Researcher: Which surface does the binder cover on our target, the Tat pathway signal sequence domain protein from Rhodobacterales? These are the two chains we start from.
Target sequence: MRAPRLRLACLATALGFGTLAGQALAQEAEEPASTALFVELNTLSPLEGGCRLTFMATNALGTDVEQLVLETVLMTTEGKVDRLTLFDLRELPANRPRVRQFDVSGLACDALGRVLINGIDTCTGEGLDREACSDRLDLSTRAGVEVIG
Starting binder, 86 residues: VLPPAPDDDDPPRSLVFFFDADGRQRVMTQAEFEEYERRYGKDAVLPAPIVIPWRLAREATPEQLERFVERFQRFLERNPELSRRQ

A model of the two together, with the target as the first chain:
Amino acid sequence: MRAPRLRLACLATALGFGTLAGQALAQEAEEPASTALFVELNTLSPLEGGCRLTFMATNALGTDVEQLVLETVLMTTEGKVDRLTLFDLRELPANRPRVRQFDVSGLACDALGRVLINGIDTCTGEGLDREACSDRLDLSTRAGVEVIG
Amino acid sequence: VLPPAPDDDDPPRSLVFFFDADGRQRVMTQAEFEEYERRYGKDAVLPAPIVIPWRLAREATPEQLERFVERFQRFLERNPELSRRQ
């Protein structure tokens, strides 16, 4: 028992449209992944009477940063403000990682709960201002203390 | 083997701003602040210390410092649960 093959005739419409299927998937692909100002809390080092915060900063903006100053709130492990301070990361040449250290007196490393970057106080360089730098700020930590902003 | 060392030389490393229990603004060096807080306790430092690195404090105009203090006070007003004071 075998069914015979049936051929269906196609209707050919000779309209002169060469329609190319547009692809909608190649929009907002990815910005090159590295137009950012990376600031990582790398290490906490106990000091007598305080804590040394070590940051790694990598300027991937494509232009030199002449000065970066972060308005920073230090918060205790109890969720309270310990202090407001400015972290002066100084100059950050394009694509050259820099290590910046800040000694915090009167706060042990194990009492530091969170670092809040409350804003950019200063960001200078060709074509840079606070807003441009703020929009590209990428915060991270590997020291077990969150950095938010 | 350390990276470029932060300056830890003779000038005070920071200036410290706060309001005392009488509501007066105080400004002192970090060393003076540590002695003040040790003597009078954290409740005498309101709402929290504002610590500005010497290089920035030295170069800042009075207007810049006032704006910084005002922003911090407004931050704590918007977030009263974060205040050290009970």

Modeller: Mostly a face built from strands. Greasy target residues V69, V73, M75, L84, L86 and L116 sit among charged ones such as E71, R83, D88, R90 and D121, with a more polar edge at Q101, D103 and S105. The binder lays a short strand, residues 50 to 52, along L84 to L86 and packs helices beside it. Every structure and effect we discuss is computed; no experiment has tested any of them.

Researcher: Trial 1 is F72Y. What does F72 do in the template?

Modeller: It sits on the binder's third helix and packs on the target's V81 and L84. With tyrosine, predicted affinity decreases sharply, so the template stays. Y72 keeps L84 but loses V81, although the binder's L82 now reaches V81. The added hydroxyl probably sits poorly in such a greasy spot.

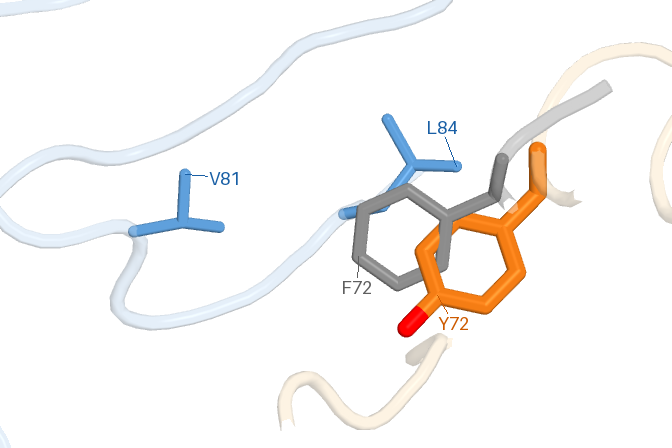
Close-up of F72Y, with the old side chain gray, the new one orange and the target's V81 and L84 blue. Only one of the repeated predictions is pictured each time, with dashes for its possible hydrogen bonds; the discussion ignores those that don't recur across predictions.

Researcher: Trial 2 joins two mutations, L56W/L82G. L56, on the second helix, packs on V69, L86 and D88; L82, in the tail loop, packs on M75 and pairs backbone to backbone with V81.

Modeller: The pair scores far below the template, which we keep. The model no longer places the binder with confidence, so there are no new contacts to read. Tryptophan is bulkier and glycine has no side chain to pack, but the trial can't say which change matters.

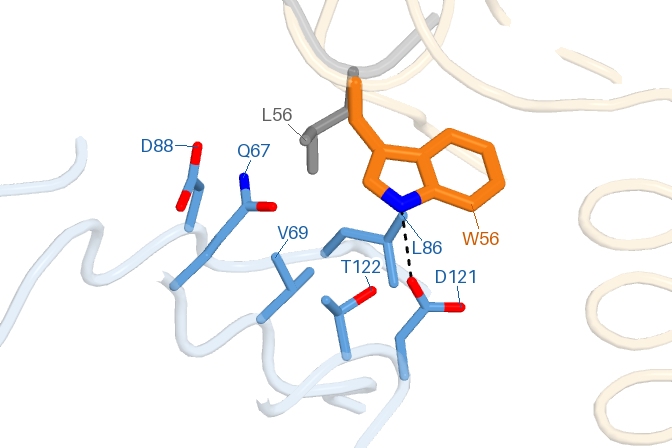
Close-up of L56W beside the target's Q67, V69, L86, D88, D121 and T122.

Researcher: Trial 3 is V51E, in the binder strand. V51 packs on R83 and makes backbone hydrogen bonds with L84 and T85. Does an acid facing R83 help?

Modeller: It is expected to reduce affinity, clearly though not drastically, and V51 stays. Yet E51 forms a salt bridge with R83, keeps the backbone bonds and adds one with L86. The contacts don't explain the drop.

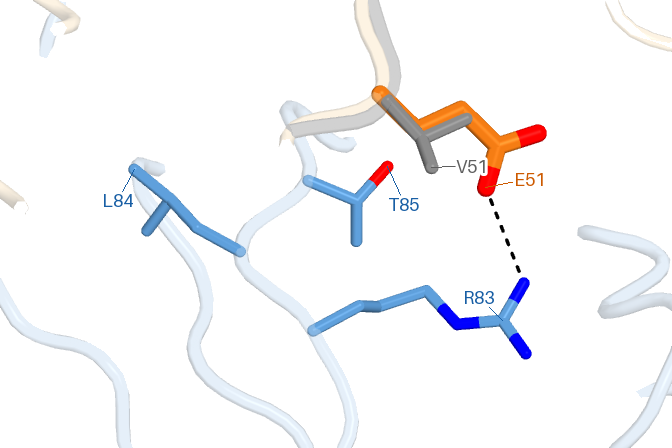
Close-up of V51E beside the target's R83, L84 and T85.

Researcher: Trial 4 is L56H/F68G. L56 has the contacts we just named, and F68, on the third helix, packs on E71, L84 and L86.

Modeller: Predicted affinity falls a long way, again without a trustworthy placement, and the template is unchanged. Together the mutations take away much greasy surface, which may be the reason, but their effects can't be separated.

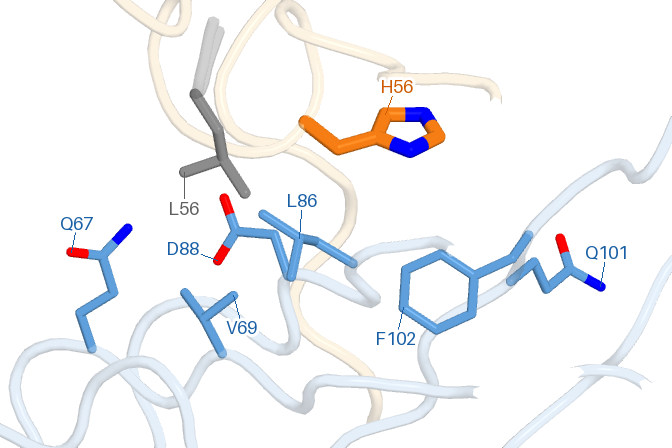
Close-up of L56H, laid onto the earlier design's pose, beside the target's Q67, V69, L86, D88, Q101 and F102.

Researcher: Trial 5 is P53M/E81Q. P53 packs on L86, just after the strand, while E81 uses its backbone to hydrogen-bond K80.

Modeller: This one also scores far below the template, so neither mutation is kept. The binding pose is lost to the model, and nothing here shows which mutation is responsible.

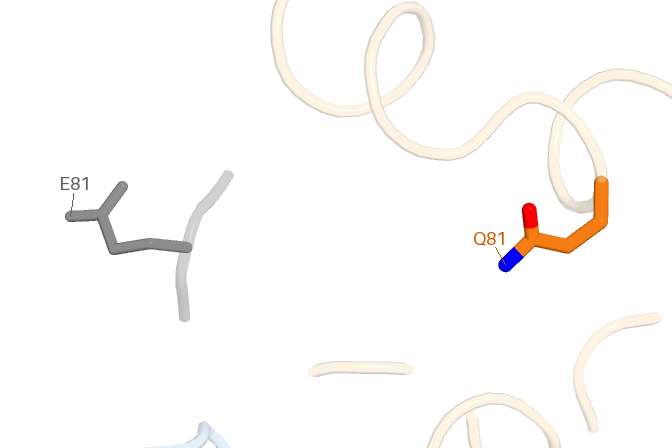
Close-up of E81Q, laid onto the earlier design's pose, where no target residue is close enough to be drawn.

Researcher: Trial 6 is E34L/L82Q. E34, on the first helix, hydrogen-bonds S105. L82 again holds M75 and V81.

Modeller: Predicted affinity barely moves, and the template stands. L34 packs on S105 instead of bonding to it. Q82 still packs on M75 but loses the backbone pairing with V81, and P49 no longer packs on R83. Those losses would suggest a drop, so the contacts don't account for the even result.

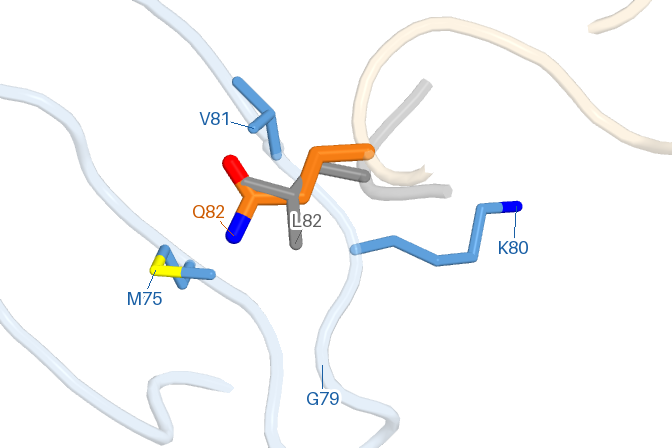
Close-up of L82Q beside the target's M75, G79, K80 and V81.

Researcher: Trial 7 is A5N, in the binder's leading loop. Does A5 touch anything?

Modeller: Nothing steadily. Asparagine is expected to enhance affinity, and A5N becomes the template. N5 packs on Q101 and D103, and its side chain hydrogen-bonds D103 and the backbone of Q101. A polar amide plausibly suits this polar edge better than alanine's small methyl.

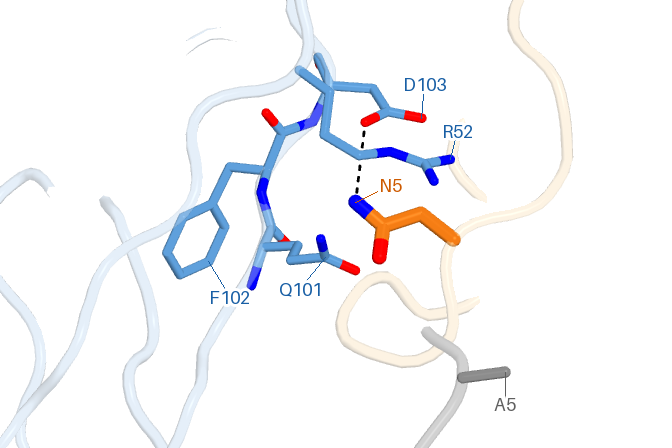
Close-up of A5N, with the old binder laid onto the new pose, beside the target's R52, Q101, F102 and D103.

Researcher: Trial 8 is D8N, on that new template. D8 only grazes Q101, F102 and D103.

Modeller: It scores level with the template, which we retain. N8 grazes the same three residues. N5 loses its hold on Q101, while L82 gains packing on V81. With so little contact at position 8, removing its charge probably changes little.

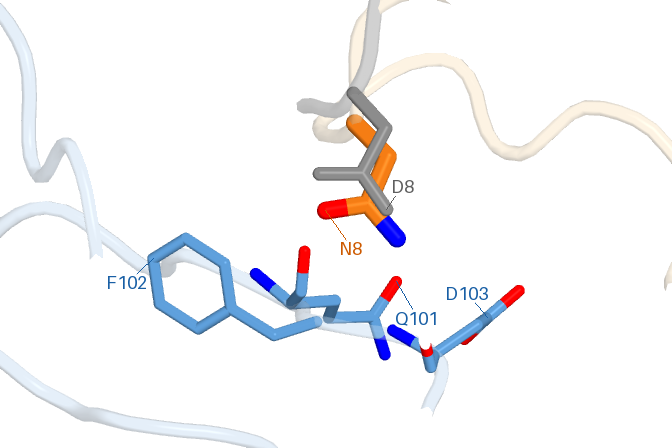
Close-up of D8N beside the target's Q101, F102 and D103.

Researcher: Trial 9 is P49F/E81Q. P49 packs on R83 and pairs with L84 through its backbone; E81 still has its backbone bond to K80.

Modeller: No real change is predicted, so the template holds. F49 and Q81 keep all of those contacts, perhaps because the backbone bonds don't rely directly on side-chain chemistry. Since E81Q is tolerated in this pairing, P53M becomes the likelier culprit in trial 5, though that isn't proven.

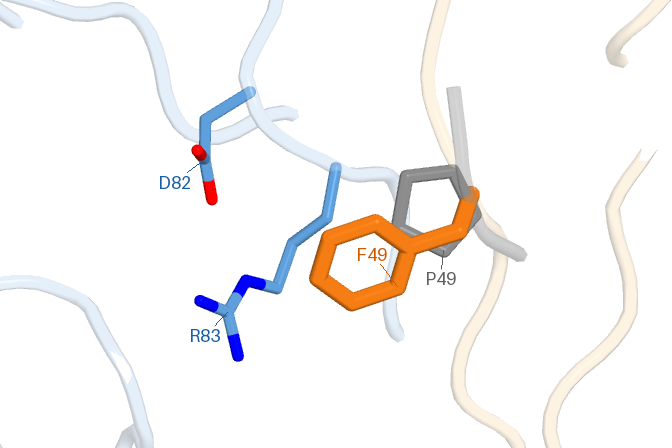
Close-up of P49F beside the target's D82 and R83.

Researcher: Trial 10 is L2N/D8N, both in the leading loop. L2 packs on L47 and D103, and D8 makes only its light touches.

Modeller: Predicted affinity is about equal, and the template carries on. N2 packs on L47 and E48 and hydrogen-bonds the backbone of E48; N8 now packs on D103. Polar contacts seem to replace greasy ones here without net gain.

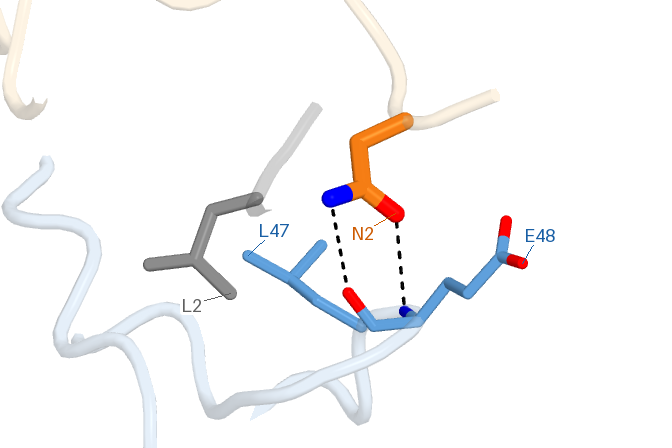
Close-up of L2N, with the old binder laid onto the new pose, beside the target's L47 and E48.

Researcher: Trial 11 is F72I/L82Y. In this template F72 packs on E71, L84, T85 and L86, and L82 keeps M75 and its backbone pairing with V81.

Modeller: The pair is expected to reduce affinity greatly; we go back to the template. I72 holds only E71 and L84. Y82 keeps L82's contacts and adds packing on V81, so the smaller, non-aromatic side chain at 72 is the likelier problem, though the trial doesn't isolate it.

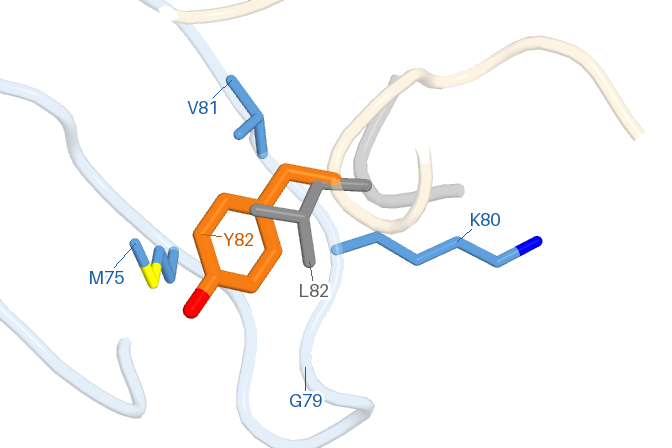
Close-up of L82Y beside the target's M75, G79, K80 and V81.

Researcher: Trial 12 is V27Q/F68R. V27 has no steady target contact, and F68 now packs on L86 and D121. What does a charge do there?

Modeller: Predicted affinity increases, and both mutations enter the template. R68 still packs on L86 and D121 and adds a salt bridge with D121, as opposite charges allow. R84 gains a hydrogen bond to the backbone of D82, while N5 loses D103. Q27 still touches nothing steadily, but the gain belongs to the pair.

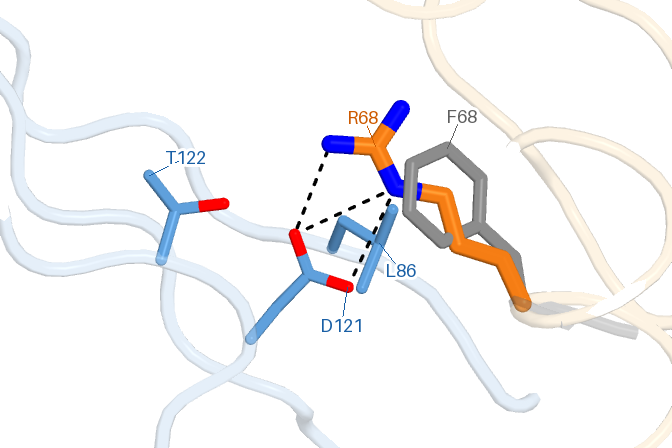
Close-up of F68R beside the target's L86, D121 and T122.

Researcher: Trial 13 is I50M/V51P, in the strand. I50 packs on L84, and V51 supplies backbone bonds to L84 and T85.

Modeller: It scores far below the template, which remains, and no dependable pose survives. Proline lacks the backbone NH that strand pairing often uses, a possible cause, but I50M changes at the same time.

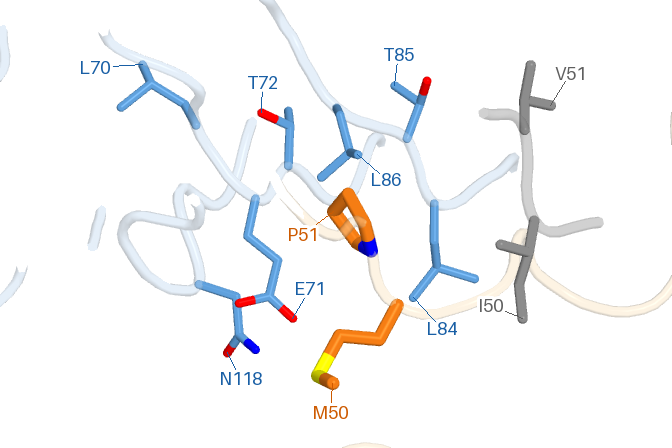
Close-up of V51P and I50M, laid onto the earlier design's pose, beside the target's L70, E71, T72, L84, T85, L86 and N118.

Researcher: Trial 14 is L2V/F75W. L2 packs on V99, and F75, on the third helix, packs on V73, L84, L116 and N118.

Modeller: The prediction is a near tie, so the template isn't replaced. V2 merely brushes R52. W75 packs on V73, V81, L84 and L116 and hydrogen-bonds N118. Another large aromatic seems to fit at 75.

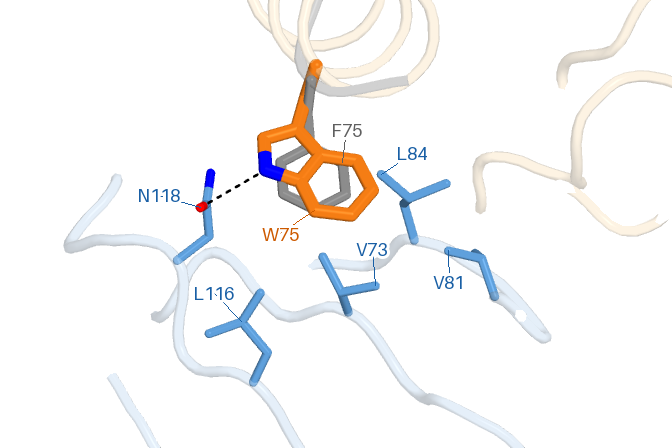
Close-up of F75W beside the target's V73, V81, L84, L116 and N118.

Researcher: Trial 15 is N5P/S83V. N5 now has only a light touch on Q101, and S83 a similar one on K80.

Modeller: Predicted affinity stays put, and so does the template. P5 lightly meets R52 and Q101, V83 still only skims K80, and R84 loses its bond to the backbone of D82. N5 has already lost its hydrogen bonds in this template, so there is probably little left to lose.

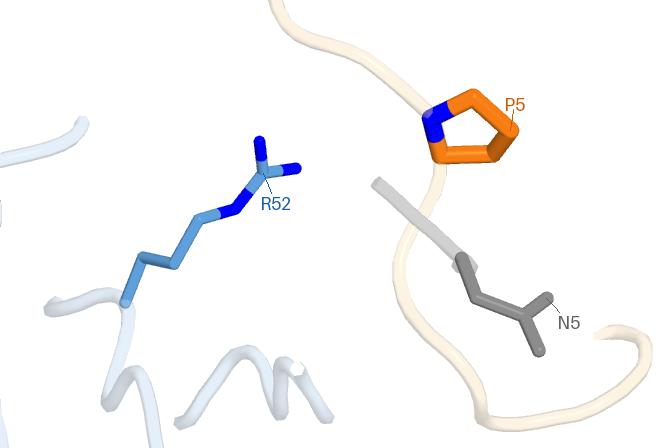
Close-up of N5P, with the old binder laid onto the new pose, beside the target's R52.

Researcher: Trial 16 is F72K alone. F72 packs on E71, L84, T85 and L86, so could lysine pair with E71?

Modeller: It does, yet predicted affinity decreases steeply and F72 stays. K72 forms that salt bridge and still packs on E71, L84 and L86, but T85 is lost, along with R71's packing on E71 and F75's on L116. One salt bridge probably can't repay the loss of a large greasy ring.

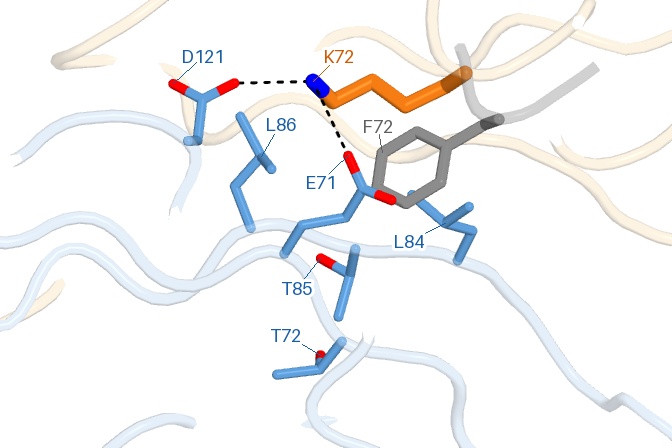
Close-up of F72K beside the target's E71, T72, L84, T85, L86 and D121.

Researcher: Trial 17 is F72V, which stays greasy but is smaller. The old contacts are the same four.

Modeller: It also scores far below the template, which is kept. V72 reaches only E71 and L84, and I50 loses its packing on L84. V51 gains packing on T85 and backbone pairing with L86, without rescuing the score. Valine is probably too small to cover this patch.

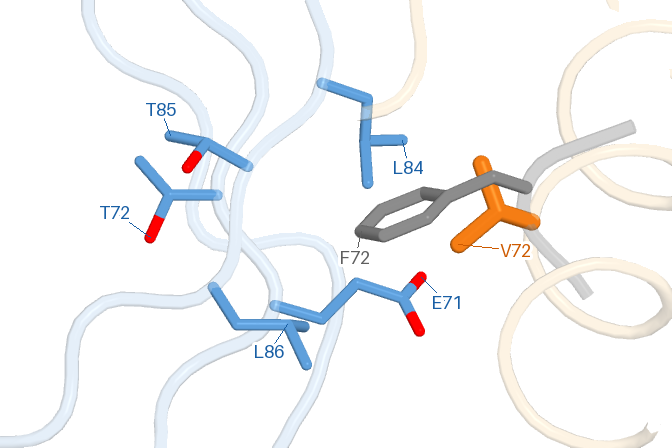
Close-up of F72V beside the target's E71, T72, L84, T85 and L86.

Researcher: Which design is the overall best, then?

Modeller: The one from trial 12, carrying A5N, V27Q and F68R. It scores far above the start, with a confident predicted interface.
Final binder: VLPPNPDDDDPPRSLVFFFDADGRQRQMTQAEFEEYERRYGKDAVLPAPIVIPWRLAREATPEQLERRVERFQRFLERNPELSRRQ

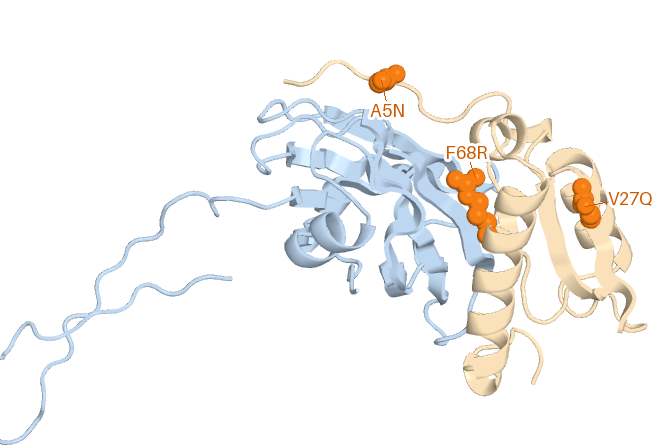
The whole final complex, target pale blue and binder pale orange, with the side chains that differ from the start as orange spheres.

Researcher: What does this target want from a binder?

Modeller: The predictions favor a large, purely greasy aromatic at 72, over E71, L84, T85 and L86. Tyrosine, lysine and valine each fail there alone, and isoleucine fails in a pair. Position 75 also suits a big aromatic, with phenylalanine or tryptophan over V73, L84 and L116. At 68, a long, positively charged side chain that packs on L86 and reaches D121 looks best, though its gain comes alongside V27Q.

Along the strand, keep I50 and V51 for their contacts with L84 and T85. Glutamate at 51 is unfavorable alone; proline there fails only in company. L56 and P53 are best left greasy, since their replacements fail too, always in pairs.

The edges are more forgiving. Asparagine at 5 helps when it arrives, but its bonds fade later, and proline, paired with S83V, then does as well. Positions 2, 8, 34, 49 and 81 each accept a change in at least one trial. Above all, avoid shrinking or charging position 72, and don't trust a new salt bridge by itself: at both 51 and 72, one forms while the predicted affinity falls.